A nanobody against a Caulobacter phosphopantetheine-binding protein

The target is a phosphopantetheine-binding protein from a Caulobacter species, or possibly one domain of that protein: MSAQAMVKQDGGQDSVRRVLALVDAMLARKQRPAAAPDGDLREAGLSSLDTVNLMLAVEGEFDLFLPQDEMTPENFRSAEAIARLVERVA

The starting binder is a nanobody of 116 residues: QVQLVESGGGLVQPRGSLRLSCAASGFTLDNFLVSWYRQAPGKEREMVSTITTGIGYTNYSDSVKGRFTISRDNAKNTVYLHMNSLKPEDTAVYYCNARSLGLNPWGQGTQVTVSS

Predicted structure:
Amino acid sequence: MSAQAMVKQDGGQDSVRRVLALVDAMLARKQRPAAAPDGDLREAGLSSLDTVNLMLAVEGEFDLFLPQDEMTPENFRSAEAIARLVERVA
Amino acid sequence: QVQLVESGGGLVQPRGSLRLSCAASGFTLDNFLVSWYRQAPGKEREMVSTITTGIGYTNYSDSVKGRFTISRDNAKNTVYLHMNSLKPEDTAVYYCNARSLGLNPWGQGTQVTVSS
Repeated sequence: MSAQAMVKQDGGQDSVRRVLALVDAMLARKQRPAAAPDGDLREAGLSSLDTVNLMLAVEGEFDLFLPQDEMTPENFRSAEAIARLVERVA
Repeated sequence: QVQLVESGGGLVQPRGSLRLSCAASGFTLDNFLVSWYRQAPGKEREMVSTITTGIGYTNYSDSVKGRFTISRDNAKNTVYLHMNSLKPEDTAVYYCNARSLGLNPWGQGTQVTVSS
């Protein structure tokens, strides 16, 4: 067991923080302020295409396959909602 | 027809370098998660690196961080894996995958062998 494998133990806050890092990188490219953990991402400025790219980035970040029926507006409304999805699918 | 073709594999000395290519045909690599995986004999396939082609977010497995770099050339519809400081444990067949909401093609793989 590697040290990196042990570091990957996540609480709910670690998942939210990692999702926010992805979200905030996208918002920064659009010159928008950082999102609140529970903030609505469409209201924060993410378009429908941004949401698709965020879904893909989440799969890459967490090394997950998200089932298509889980890729819903409700599951991707906020960083916290995405983190709950990640923890449920993991 | 939708296809990914990996190339650039081969035999290399330890601490050497290789560049793998994953070229898409029949579609453009816009807004995909492009991933490199590898599988050594008798081992499970493992993720090596990913890039989101729409926004440029990259990720790496811990075993390759600092040694491998994933990049995209939009003009060539190709994703690269630059492998430096190669070790015998990097010996594997390397596969490219491109995922979107509608597509999930895989390449046939390219062999990388790092001799001792």

The site is mostly helical, running through target Leu22, Met26 and Arg29 and from Leu49 to Glu61, with loops adding Asp63, Phe65, Leu66 and Met71. The nanobody meets it with its three binding loops, CDR1 to CDR3, and framework Met47. Numbering is sequential along each chain, without an antibody scheme. All structures and binding effects here are predicted from computer models, not measured.

The first round makes the edit L101S in CDR3, where the binder's leucine packs against target Val52 and Met71. Predicted affinity is essentially unchanged. Serine only grazes target Gln68, and binder Tyr57 and Arg99 lose some contacts too. The leucine's hydrophobic contact seems to contribute little here, but with nothing gained, the starting design stays.

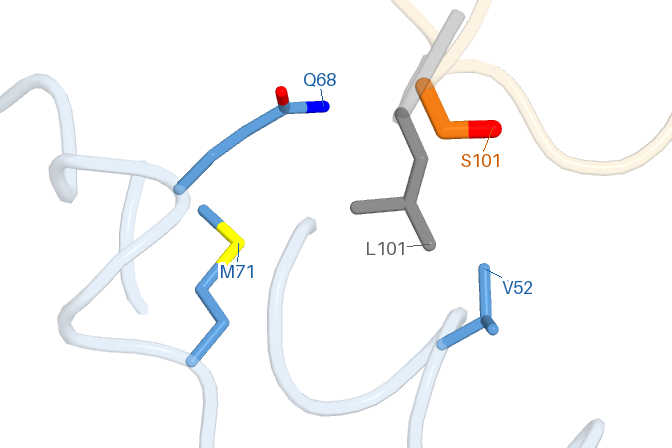
L101S beside target Val52, Gln68 and Met71, with the old side chain gray, the new one orange and target residues blue. These views use one predicted model apiece and draw its polar contacts as dashes; some don't hold up in repeat predictions, and the text doesn't count them.

The second round tries G54A in CDR2, at a glycine that brushes target Arg29 and Asn53. The variant is predicted to bind better and becomes the best design so far. Alanine rests against target Asn53, while binder Ile55 gives up that contact and Leu101 leaves target Met71. The added methyl group may fill a small gap, and alanine may also steady the loop by restricting its backbone.

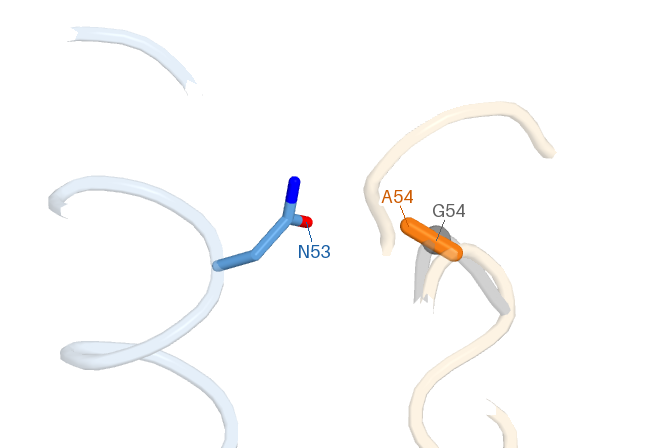
G54A beside target Asn53.

Round three combines A54G, R99K and L101K. Binder Ala54 lies against target Asn53, and Leu101 touches Val52 and hydrogen-bonds through its backbone to Gln68. In CDR3, Arg99 packs on target Glu59 and Phe65, forms a salt bridge with Glu59 and hydrogen-bonds to the Leu66 backbone. Predicted affinity falls sharply, and the edits are dropped. No reliable binding pose emerges. Lysine keeps the charge but lacks arginine's flat, hydrogen-bonding guanidinium group, which may matter, though the three edits cannot be separated.

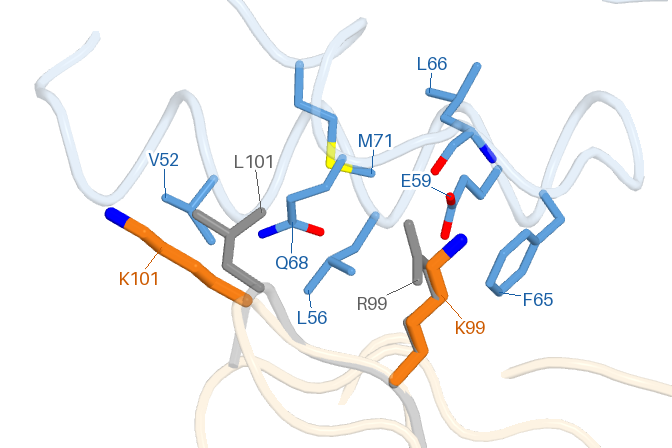
R99K and L101K laid onto the earlier pose, near target Val52, Glu59, Phe65, Leu66, Gln68 and Met71.

Round four pairs Y57H with L101Y. In CDR2, Tyr57 packs against target Leu22 and Glu61 and hydrogen-bonds to the glutamate, while Leu101 meets target Val52 and Gln68. The result is a predicted gain, and both edits join Ala54 in the best design so far. Histidine keeps the Leu22 contact and the hydrogen bond with a smaller ring, and Tyr101 finds no lasting partner. The compact ring may suit this spot, but the contacts do not explain the gain or show which edit supplies it.

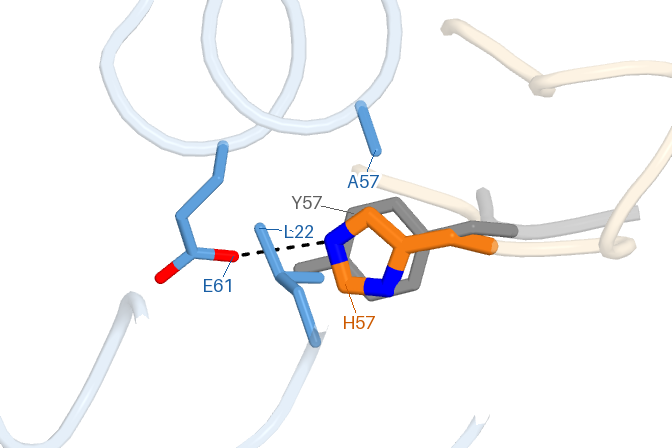
Y57H with target Leu22, Ala57 and Glu61.

In round five the edits are L29S, H57Y and Y101G. Binder Leu29, in CDR1, and Tyr101 have no stable contact with the target, and His57 engages target Leu22 and Glu61. This variant is a far poorer predicted binder and is set aside. Tyr57 makes the same contacts as histidine, Ser29 stays clear of the target, and Gly101 grazes Gln68. New hydrogen bonds form to target Asp63 and the Leu64 backbone, but binder Asn31 loses its hold on Leu49 and Asn53. Leu29 may support the shape of CDR1 from within, although no round tests it alone.

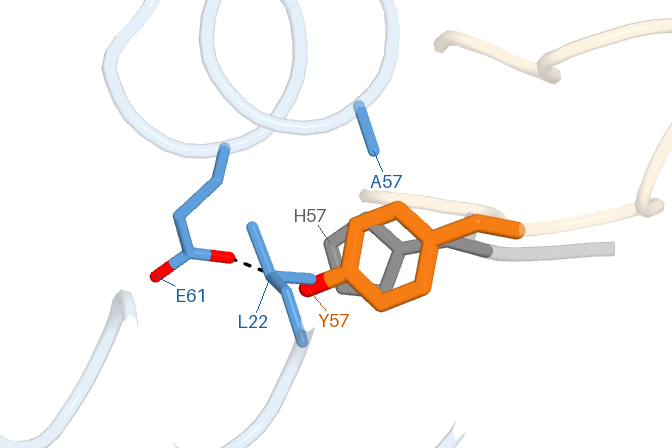
H57Y with target Leu22, Ala57 and Glu61.

Round six makes only R99Y, replacing the arginine that lies against target Phe65 and pairs with Glu59. The edit is predicted to be very harmful and is not kept. The model no longer places the nanobody with confidence. Tyrosine offers a flat surface but no positive charge, so the lost salt bridge is a likely cause, perhaps along with a poor fit for the rigid ring.

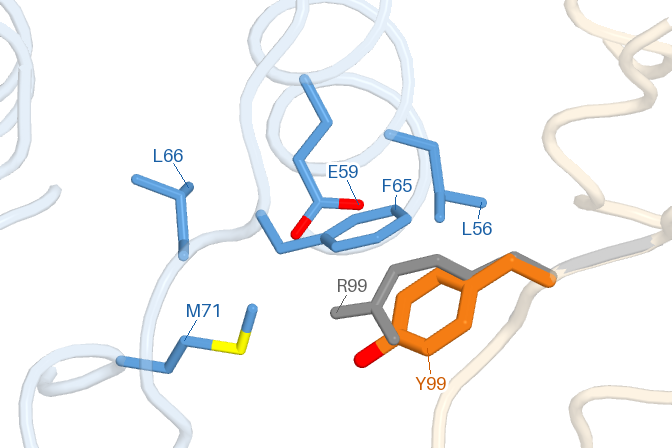
R99Y laid onto the earlier pose, among target Leu56, Glu59, Phe65, Leu66 and Met71.

Round seven combines N31S, R99Y and S100D. Binder Asn31 packs against target Leu49 and Asn53 and hydrogen-bonds to the latter, Arg99 pairs with Glu59, and Ser100 skims Leu56. The variant is predicted to bind much worse and is discarded. Its pose is uncertain. Since R99Y has this effect alone, little can be learned about the other two edits.

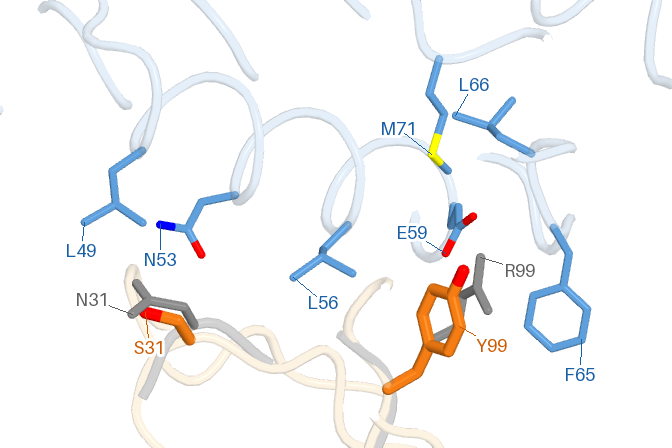
R99Y and N31S laid onto the earlier pose, near target Leu49, Asn53, Glu59 and Phe65.

The eighth round tries T50Y and R99S. Thr50 in CDR2 only just reaches target Gly60, while Arg99 holds Glu59 and Phe65. A large predicted loss follows, and neither edit stays. No dependable pose is found. Serine has neither the reach nor the charge for the salt bridge, and a tyrosine at binder position 50 may also crowd the target helix.

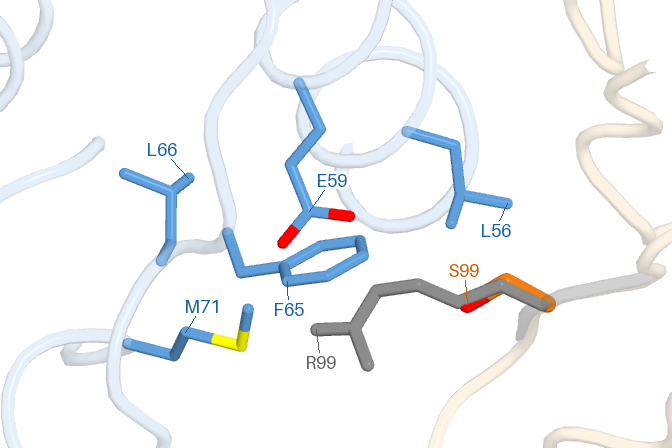
R99S laid onto the earlier pose, among target Leu56, Glu59, Phe65, Leu66 and Met71.

Round nine brings N31R, L33Y and N59T. In CDR1, Asn31 meets target Leu49 and Asn53, and Leu33 lies across Leu56, Glu59 and Gly60. In CDR2, Asn59 touches target Gly60 and hydrogen-bonds to its backbone. Predicted affinity falls steeply, so the best design so far stands. The model cannot settle on a pose. Two larger side chains may not fit against the helix, and threonine may be too short for the hydrogen bond, but no single cause is isolated.

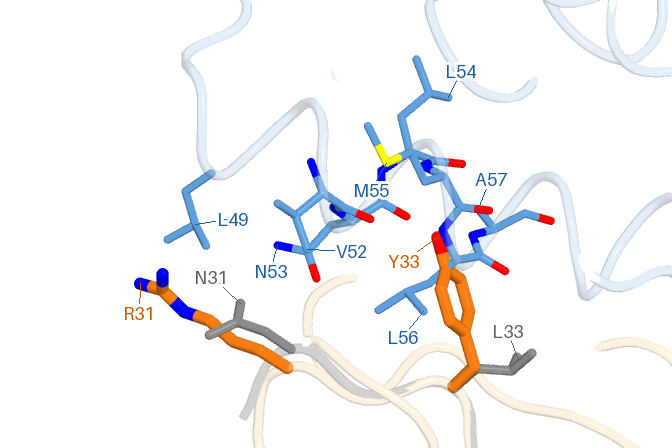
L33Y and N31R laid onto the earlier pose, near target Leu49, Val52, Asn53, Leu56 and Ala57.

Round ten tests N31A, F32Y and I55W. Binder Asn31 engages target Leu49 and Asn53, and Phe32 lightly touches Asn53 and Leu56. Ile55 in CDR2 packs on target Met26 and hydrogen-bonds through its backbone to Arg29. The set is predicted to be very harmful and is dropped. Tryptophan keeps that bond and spreads over target Leu22, Ala25, Met26, Arg29 and Ala57, while Tyr101 reaches Glu59. However, Ala31 and Tyr32 only skim the target, and Ala54 leaves Asn53. The broader packing apparently fails to make up for the weakened hold around target Asn53.

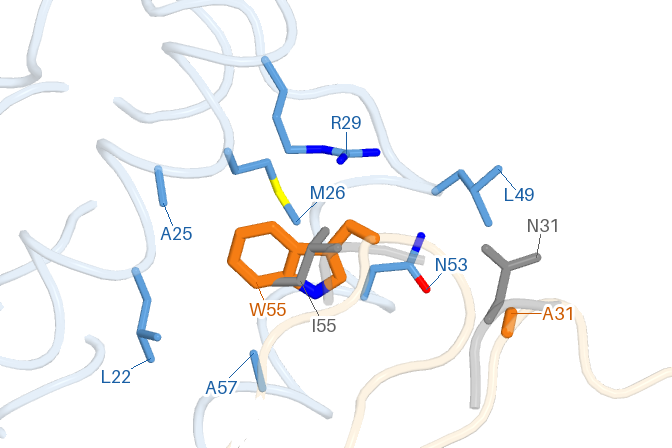
I55W and N31A with target Leu22, Ala25, Met26, Arg29, Leu49, Asn53 and Ala57.

Round eleven makes the single edit N31Y, at the asparagine that touches target Leu49 and hydrogen-bonds to Asn53. The nanobody is predicted to bind far worse, and asparagine is retained. No convincing pose remains. A short amide probably fits here in a way that a bulky ring cannot, and the losses in variants carrying serine, arginine or alanine are consistent with a need for both its size and its hydrogen bond.

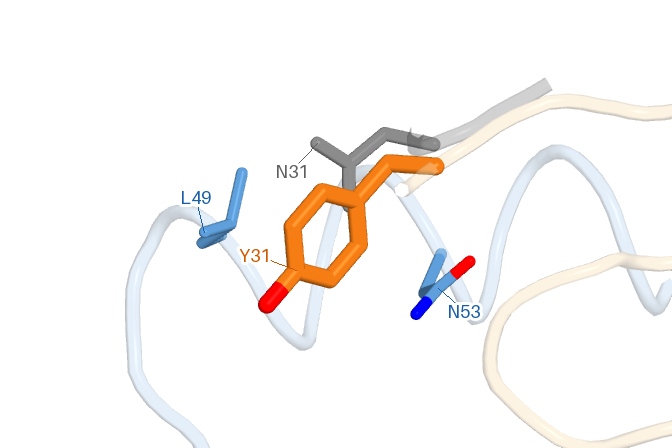
N31Y with target Leu49 and Asn53.

Round twelve edits CDR2 with A54S, I55F and H57Y. The old residues meet target Asn53, Met26 and Arg29, and Leu22 and Glu61, respectively. The predicted loss is large, and the variant is set aside. Its placement on the target is unreliable. Two larger rings may overfill this part of the interface, though Tyr57 was accommodated in the starting design and the serine's role is unknown.

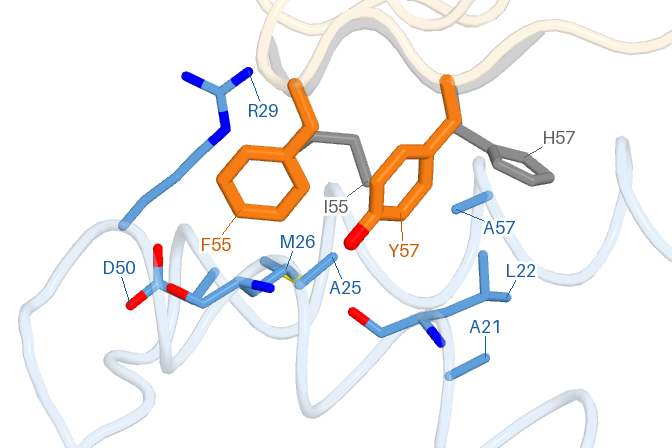
I55F and H57Y laid onto the earlier pose, near target Leu22, Ala25, Met26, Arg29 and Ala57.

In round thirteen, N59R replaces the binder asparagine that rests on target Gly60 and hydrogen-bonds to its backbone. Predicted affinity falls, and the edit is not kept. Arginine instead packs against target Glu61 and bonds to that backbone, while binder Thr52 loses contact with Leu56. The new positive charge also lies close to target Arg18, so repulsion may outweigh any benefit from the acidic residues nearby.

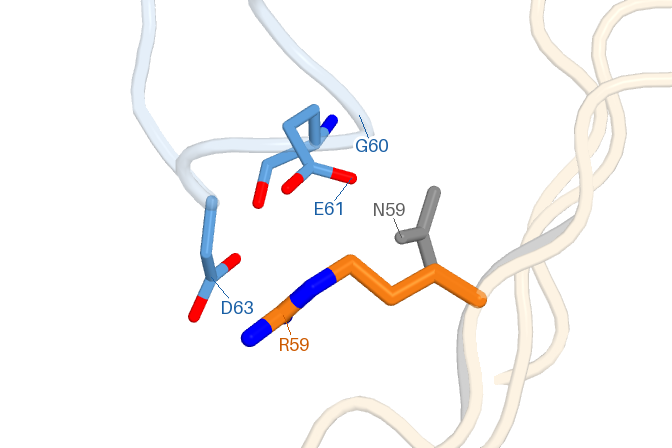
N59R with target Gly60, Glu61 and Asp63.

Round fourteen combines T50N, Y101L and L103F. Binder Thr50 brushes target Gly60, and neither Tyr101 nor Leu103 in CDR3 has a steady partner. The variant is a better predicted binder, and all three edits enter the best design so far. Asn50 packs against Gly60 and hydrogen-bonds to its backbone, Leu101 again covers target Val52 and Met71, and Phe103 makes no stable contact. Glycine leaves the backbone accessible to an amide, which makes the new bond a plausible source of the gain, but the edits share the credit.

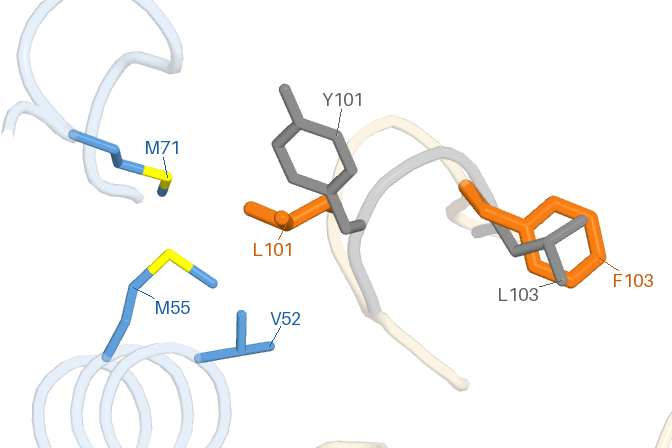
Y101L and L103F with target Val52, Met55 and Met71.

Round fifteen pairs F32L with N50T. Binder Phe32 grazes target Leu56, and Asn50 bonds to the Gly60 backbone. Together the edits are predicted to be very harmful, and both are dropped. Thr50 loses the bond, and Leu32 only skims target Asn53 and Leu56. Binder Asn59 gains a bond to the Glu61 backbone, but Ile55 loses its bond to Arg29 and Arg99 no longer packs on Glu59. Since earlier designs tolerate Thr50, part of the loss may come from Phe32 no longer supporting the loops.

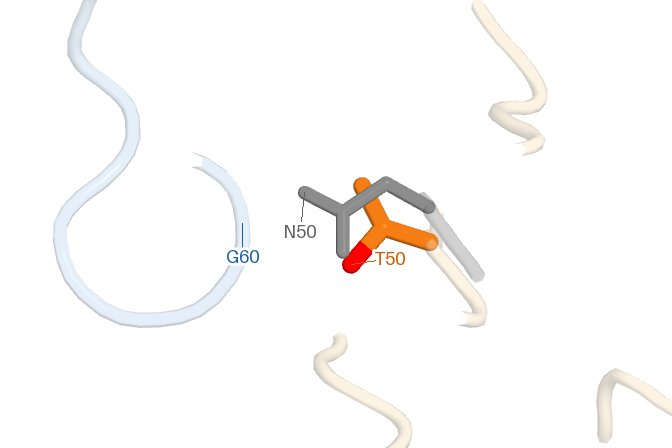
N50T beside target Gly60.

Round sixteen tries N50T, I55W and H57Y, replacing the CDR2 residues that meet target Gly60, Met26 and Arg29, and Leu22 and Glu61. The variant is predicted to bind much worse and is not carried forward. No trustworthy pose is obtained. As in round twelve, enlarging binder positions 55 and 57 together may crowd the site, and the Asn50 amide is removed as well.

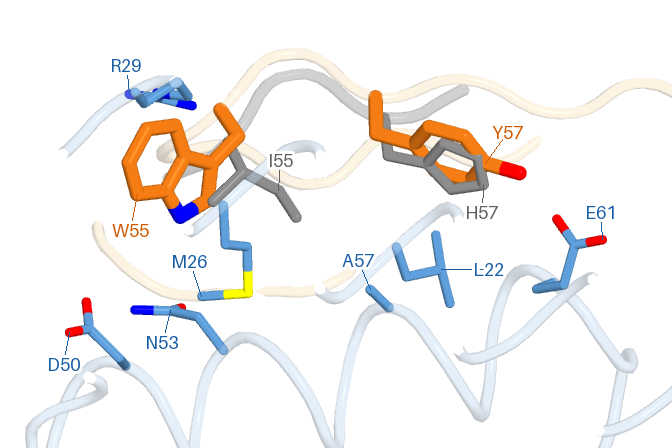
I55W and H57Y laid onto the earlier pose, near target Leu22, Met26, Arg29, Ala57 and Glu61.

The best design overall comes from round fourteen and differs from the start by T50N, G54A, Y57H and L103F. It is predicted to bind far better than the start, with a confidently modelled interface: QVQLVESGGGLVQPRGSLRLSCAASGFTLDNFLVSWYRQAPGKEREMVSNITTAIGHTNYSDSVKGRFTISRDNAKNTVYLHMNSLKPEDTAVYYCNARSLGFNPWGQGTQVTVSS

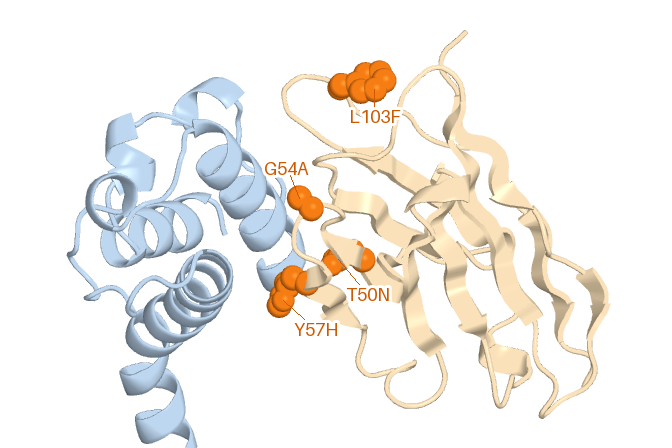
The final complex, with the target pale blue, the binder pale orange and side chains that differ from the start as orange spheres.

The predictions favor a binder with arginine at position 99, against target Glu59 and Phe65, and asparagine at 31, against Leu49 and Asn53. Every variant replacing either is a much poorer predicted binder. Along CDR2 they favor modest side chains: alanine at 54 beside target Asn53, an amide at 59 for the Gly60 backbone and, on evidence from combined edits only, another amide at 50, isoleucine at 55 on Met26, and histidine at 57 between Leu22 and Glu61. Binder Leu33 and Thr52 cover target Leu56, while position 101 appears tolerant.

The predictions argue against bulky rings at binder positions 31 and 99, and against arginine at 59, near target Arg18. Less directly, they argue against enlarging position 55 or disturbing binder Leu29 and Phe32, which may shape the loops while making little contact themselves.